Biochemist: What surface does this antibody Fv cover?

Structural biologist: A helical stretch of late embryogenesis abundant protein 46-like from Sesamum, where hydrophobic side chains sit among acidic ones. Every structure and binding change here is a computational prediction, not an observation.

Biochemist: Here are the sequences, each chain numbered sequentially.

Target: MQSMKETVSNVTASAKSGVAKTKATIQEKVDKMGAHSPTEKAMATERKEQRIFQADLNKVEAVEENATATHAATAADDHSHPATGGTDHPATSR

Starting Fv: VH: EVQLVESGGGLVQPGGSLRLSCAASGFFISDQQMHWVRQAPGKGLEWVASILSSSGDTSYADSVKGRFTISADTSKNTAYLQMNSLRAEDTAVYYCARKIPIWLPYWGQGTLVTVSS VL: DIQMTQSPSSLSASVGDRVTITCRASQSIKFRLAWYQQKPGKAPKLLIYSALYLVSGVPSRFSGSRSGTDFTLTISSLQPEDFATYYCQQSVSYPFTFGQGTKVEIK

What happens with heavy-chain I100L plus light-chain K30R and Y53F?

Structural biologist: Predicted binding is improved, and this becomes the working design. In CDR-H3, L100 keeps isoleucine's contacts with target Q50 and F53 and adds E46 and E49. In CDR-L1, lysine only rested against target E61, whereas arginine's broad guanidinium forms salt bridges with E61, E64 and E65 and hydrogen-bonds to the E61 backbone. The new CDR-L2 phenylalanine meets target D56 and V60, as tyrosine did. The charge pairing looks helpful, but no substitution is isolated.

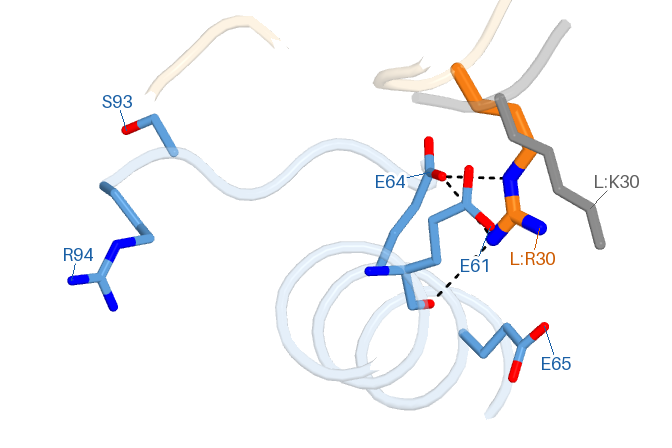
Light-chain K30R near target E61, E64 and E65, with the old side chain gray, the new one orange and target residues blue. In every panel, a dashed line is a polar contact in that particular model; the text counts only contacts that most of the models share.

Biochemist: And light-chain F31I with F53S?

Structural biologist: Predicted affinity is much lower. The ring at 31 lay against target V60, E61 and E64, and the ring at 53 against D56 and V60. The mutant cannot be placed reliably, so I can only infer that losing both uncovers too much of V60.

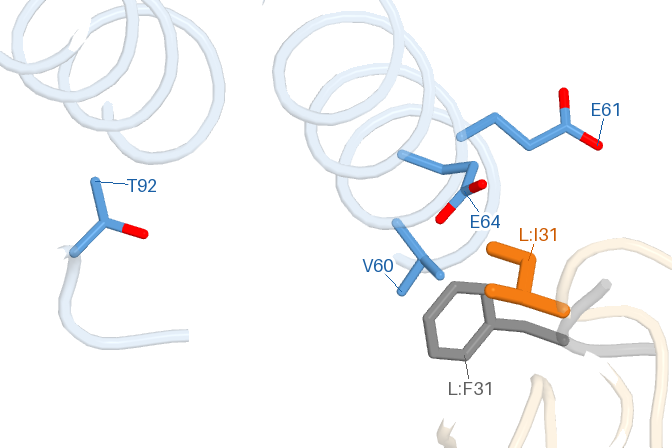
Light-chain F31I with target V60, E61 and E64.

Biochemist: How about heavy-chain F28W with light-chain R30E and F31L?

Structural biologist: Computed binding goes down sharply, and no dependable pose emerges. Tryptophan enlarges the CDR-H1 ring that touched target M43, and leucine replaces the ring beside V60. My main suspect is R30E, which puts a negative charge where arginine paired with target glutamates.

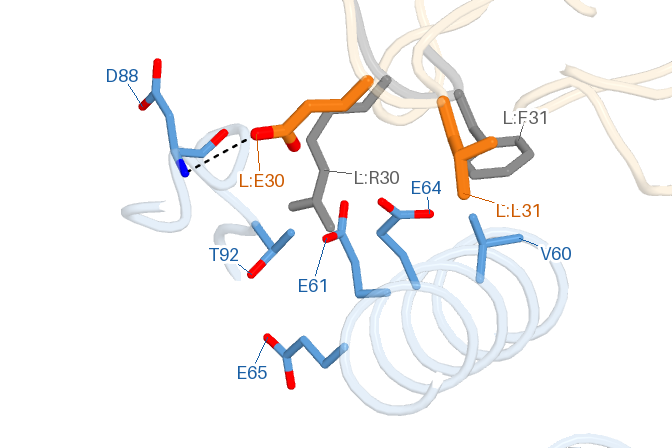
Light-chain R30E and F31L with target V60, E61, E64 and E65.

Biochemist: What about heavy-chain F28K and R98K with light-chain R30N and F31M?

Structural biologist: Predicted binding is far weaker, with the placement uncertain. Asparagine cannot make R30's salt bridges, and the rings against target M43 and V60 are gone. Lysine keeps the charge of CDR-H3 R98, but perhaps not its geometry against target E46. Any of these could contribute.

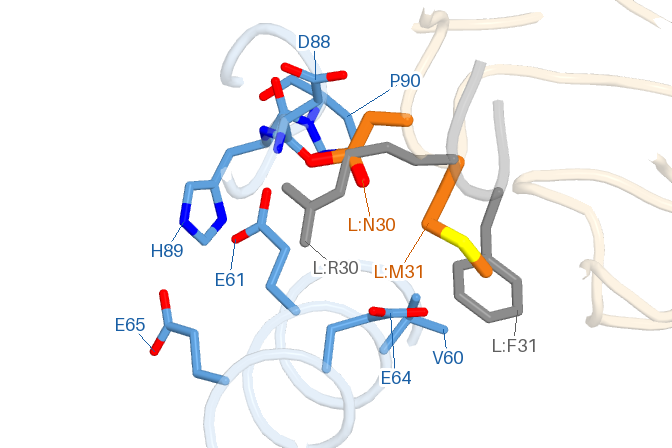
Light-chain R30N and F31M with target V60, E61, E64 and E65.

Biochemist: Heavy-chain G26Q and F28Y?

Structural biologist: Predicted affinity increases, and both are carried forward. Glycine only grazed the target, while glutamine reaches its P38. Tyrosine keeps phenylalanine's contact with target M43 and adds T39, and heavy-chain Y106 now leans on target E46. CDR-H1 seems to cover this end of the helix more fully, though the substitutions share the credit.

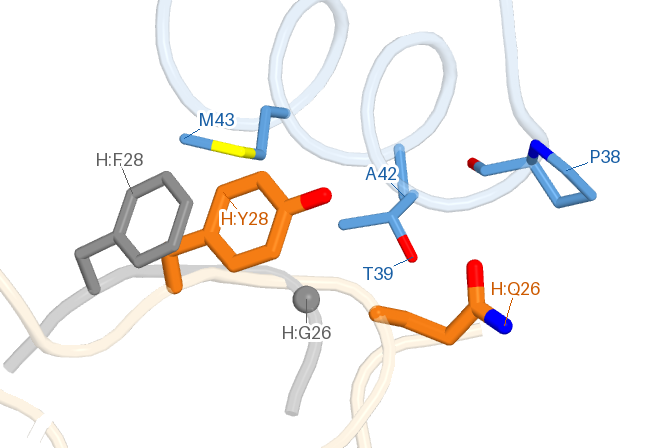
Heavy-chain G26Q and F28Y with target P38, T39, A42 and M43.

Biochemist: What do heavy-chain D57S and P101T do?

Structural biologist: Predicted binding is essentially unchanged, so the working design stands. Position 57, in CDR-H2, has no lasting target contact either way. In CDR-H3, proline touched target Q50 and F53, while threonine touches F53 and Q54. The pose shifts: heavy-chain I102 gains target L57, but heavy-chain Q26 loses P38 and light-chain R30 loses its bridge to E64. The changes may cancel.

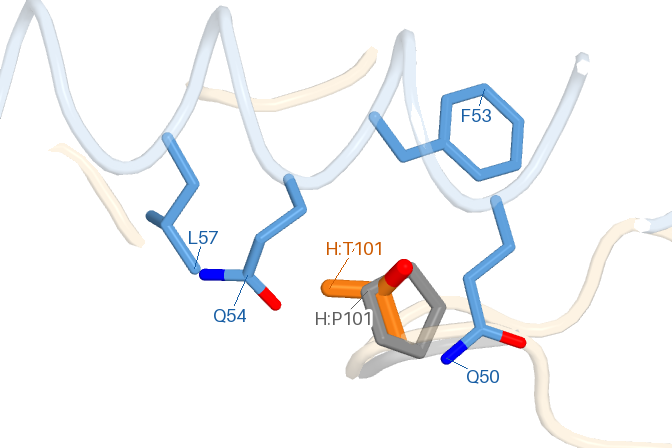
Heavy-chain P101T with target Q50, F53, Q54 and L57, the old binder overlaid on the new pose.

Biochemist: And that pair together with light-chain F31A?

Structural biologist: Again predicted affinity is about level, and nothing is kept. Heavy-chain T101 now hydrogen-bonds to the backbone of target Q50, which proline cannot do. Alanine retains target V60 but gives up E61 and E64, and light-chain R30 loses its E61 backbone bond and E64 bridge. Compared with the previous mutant, removing the ring at 31 costs little, so it appears dispensable here.

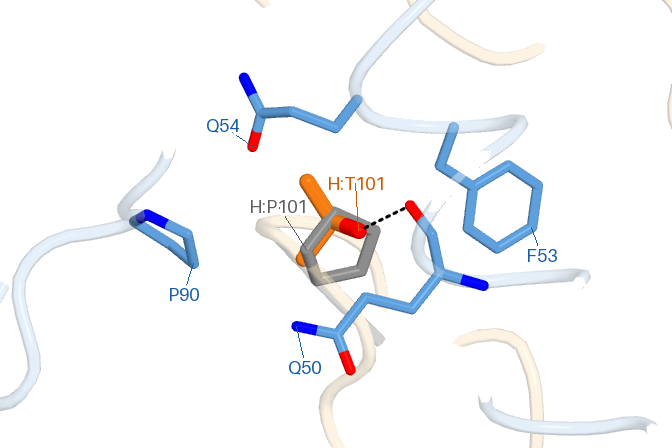
Heavy-chain P101T with target Q50, F53 and Q54.

Biochemist: Heavy-chain P105I with light-chain R30Q, R32L and Y49V?

Structural biologist: Predicted binding is greatly reduced, and the mutant's contacts cannot be trusted. CDR-H3 P105 and framework Y49 both lay against target F53, with Y49 also hydrogen-bonding to D56. R30 and its CDR-L1 neighbour R32 both paired with target E61. Neutralizing them plausibly leaves that acidic patch without enough positive charge.

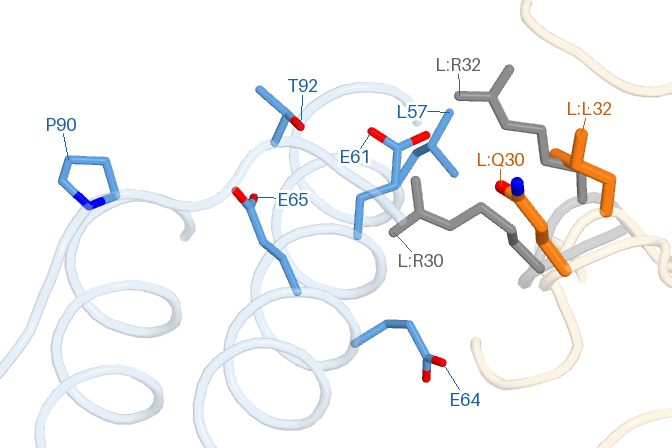
Light-chain R30Q and R32L with target L57, E61, E64 and E65.

Biochemist: What of heavy-chain L100E and Y106H with light-chain S50N and F53L?

Structural biologist: Predicted affinity decreases steeply, with no clear pose. L100 sat against target E49 and Q50, so glutamate there probably meets repulsion. The shorter histidine may miss Y106's hydrogen bond to E49. The CDR-L2 substitutions also alter contacts with target L57, D56 and V60, so the cause remains open.

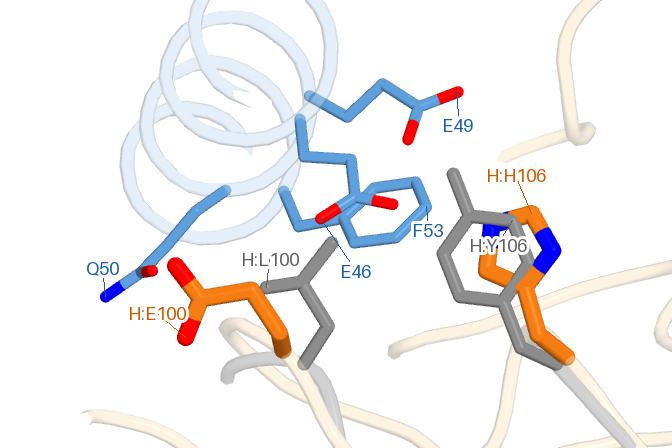
Heavy-chain L100E and Y106H with target E46, E49, Q50 and F53, overlaid on the earlier pose.

Biochemist: Suppose heavy-chain D57S and P101T and light-chain F31A are joined by light-chain Y49T?

Structural biologist: Predicted binding is stronger, and all four enter the working design. T101 again bonds to the target's Q50 backbone, and A31 touches V60. The other three were neutral together, so Y49T makes the difference in this background. Yet threonine keeps only the contact with target F53, giving up tyrosine's contact and hydrogen bond with D56. The contacts don't explain the gain; perhaps a smaller side chain lets the helix settle more comfortably.

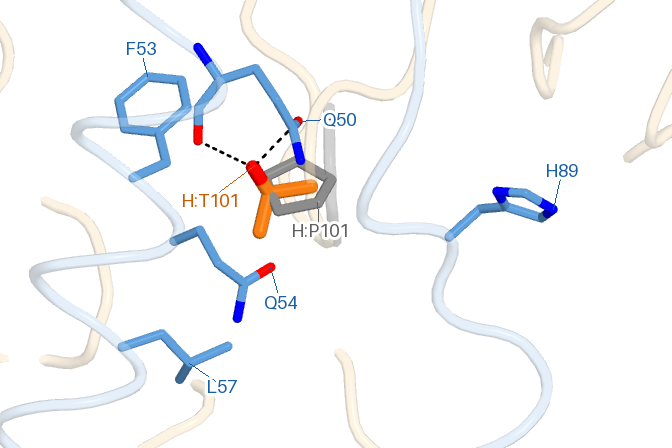
Heavy-chain P101T with target Q50, F53, Q54 and L57, the old binder superimposed on the new pose.

Biochemist: Light-chain F53Y and V92Y?

Structural biologist: Computed binding goes down a long way. The pose moves, and the CDR-L2 ring leaves target D56 and V60 for the target's own F53. Heavy-chain L100 and P105 lose that target residue, and Y106 loses its bond to E49. Position 92, in CDR-L3, makes no steady contact before or after. Tyrosine at 53 did reach D56 and V60 in the starting design, so the hydroxyl alone may not be responsible.

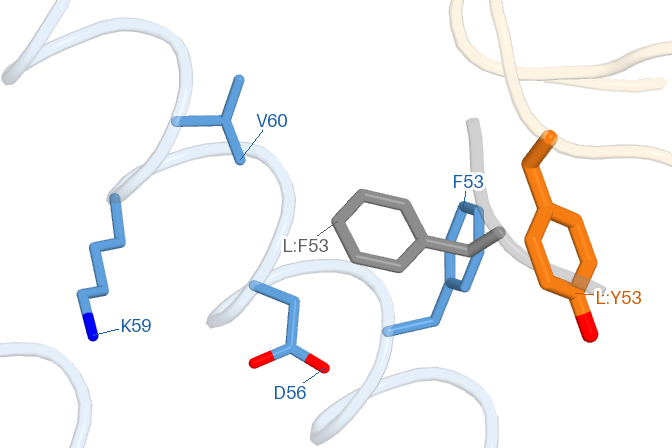
Light-chain F53Y with target F53, D56, K59 and V60.

Biochemist: How do heavy-chain Y106F and light-chain F53L fare?

Structural biologist: Predicted affinity is lower. Y106 touched target E46 and hydrogen-bonded to E49, but phenylalanine, lacking the hydroxyl, holds neither. Leucine still meets target D56 and V60 in a shifted pose. That points toward the missing hydroxyl, without isolating it.

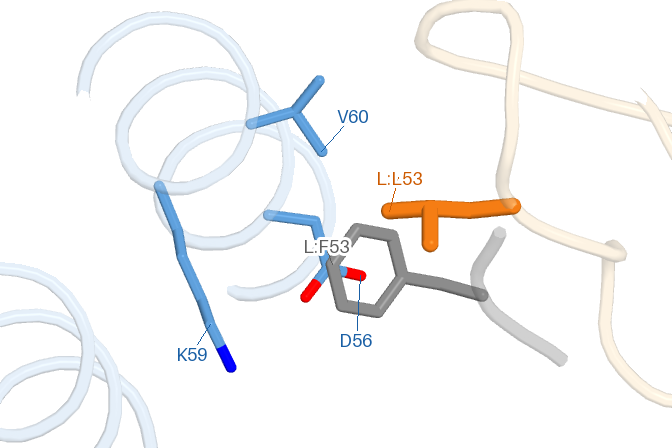
Light-chain F53L with target D56, K59 and V60.

Biochemist: And reverting heavy-chain Q26G and Y28F along with light-chain T49Y?

Structural biologist: Predicted binding is reduced. In the working design Q26 hydrogen-bonds to the backbone of target T39, which glycine merely brushes. Phenylalanine still touches target T39 and M43, and Y49 regains its bond to D56 as the pose shifts. Evidently that restored bond is not enough, which fits the earlier gains from the opposite substitutions.

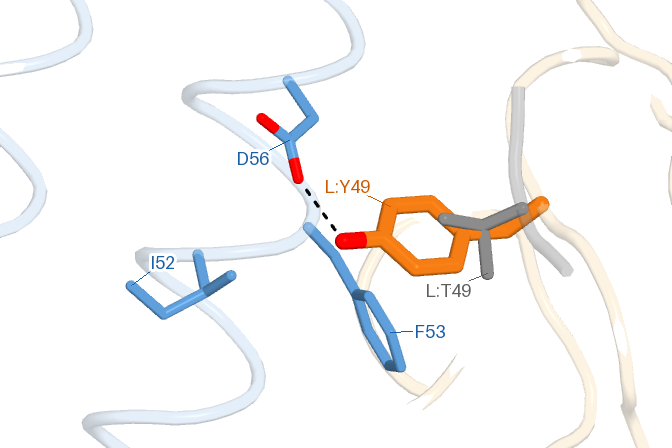
Light-chain T49Y with target I52, F53 and D56.

Biochemist: Heavy-chain F27Y and Y28T with light-chain R30I?

Structural biologist: Predicted binding is much weaker, and no pose is convincing. F27 in CDR-H1 hardly met the target. Threonine removes the ring covering target T39 and M43, while isoleucine cannot form R30's salt bridge to E61. Both ends of the interface probably suffer.

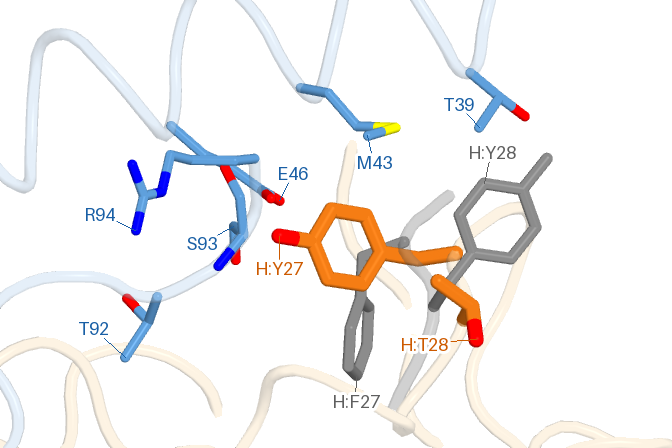
Heavy-chain F27Y and Y28T with target T39, M43 and E46, overlaid on the earlier pose.

Biochemist: Light-chain R30I and R32N?

Structural biologist: Predicted affinity decreases greatly, again without a reliable placement. Both arginines formed salt bridges with target E61, and neither replacement is charged. With nothing else altered, this is the clearest sign that the pair matters, though it doesn't separate them.

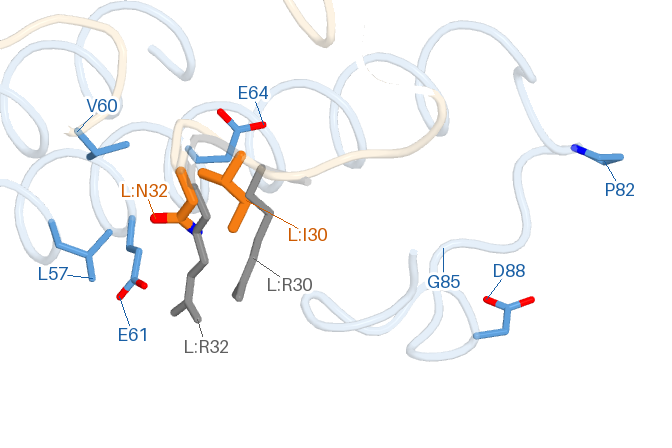
Light-chain R30I and R32N with target L57, V60, E61 and E64.

Biochemist: Which design comes out best overall?

Structural biologist: The one with heavy-chain G26Q, F28Y, D57S, I100L and P101T and light-chain K30R, F31A, Y49T and Y53F. Its predicted binding is far stronger than the starting design's, and its modelled interface is moderately confident.

Final Fv: VH: EVQLVESGGGLVQPGGSLRLSCAASQFYISDQQMHWVRQAPGKGLEWVASILSSSGSTSYADSVKGRFTISADTSKNTAYLQMNSLRAEDTAVYYCARKLTIWLPYWGQGTLVTVSS VL: DIQMTQSPSSLSASVGDRVTITCRASQSIRARLAWYQQKPGKAPKLLITSALFLVSGVPSRFSGSRSGTDFTLTISSLQPEDFATYYCQQSVSYPFTFGQGTKVEIK

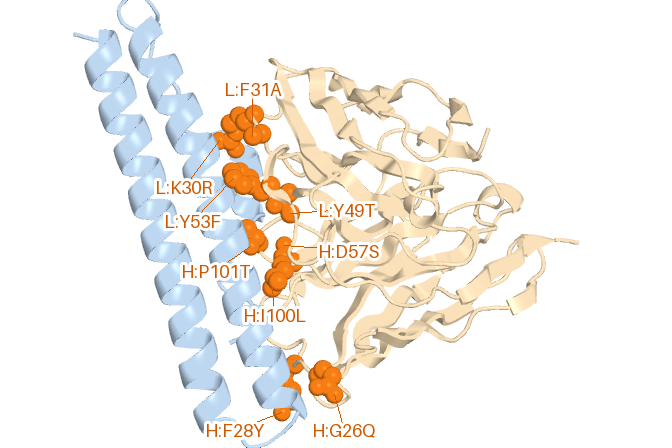
The whole final complex, with the target pale blue, the binder pale orange and side chains differing from the start as orange spheres.

Biochemist: So what does this target want from a binder?

Structural biologist: The predictions favor positive charge facing its glutamates: light-chain R30 and R32 at E61, light-chain R66 at E64, and heavy-chain R98 at E46. They favor largely nonpolar cover for the middle of the helix, with heavy-chain L100, W103 and P105 around target F53, heavy-chain I102 on L57, and light-chain L52 and F53 on V60. Heavy-chain Y28 supplies a ring for target M43, while heavy-chain Q26, T101 and Y106 offer hydrogen bonds to the T39 backbone, the Q50 backbone and E49. Light-chain 31 can be small, and threonine is preferred to tyrosine at light-chain 49 in the final background.

Since the substitutions came in groups, the warnings are inferences: avoid neutralizing the CDR-L1 arginines, placing acids opposite the target's glutamates, or losing the ring at heavy-chain 28 or the hydroxyl at heavy-chain 106.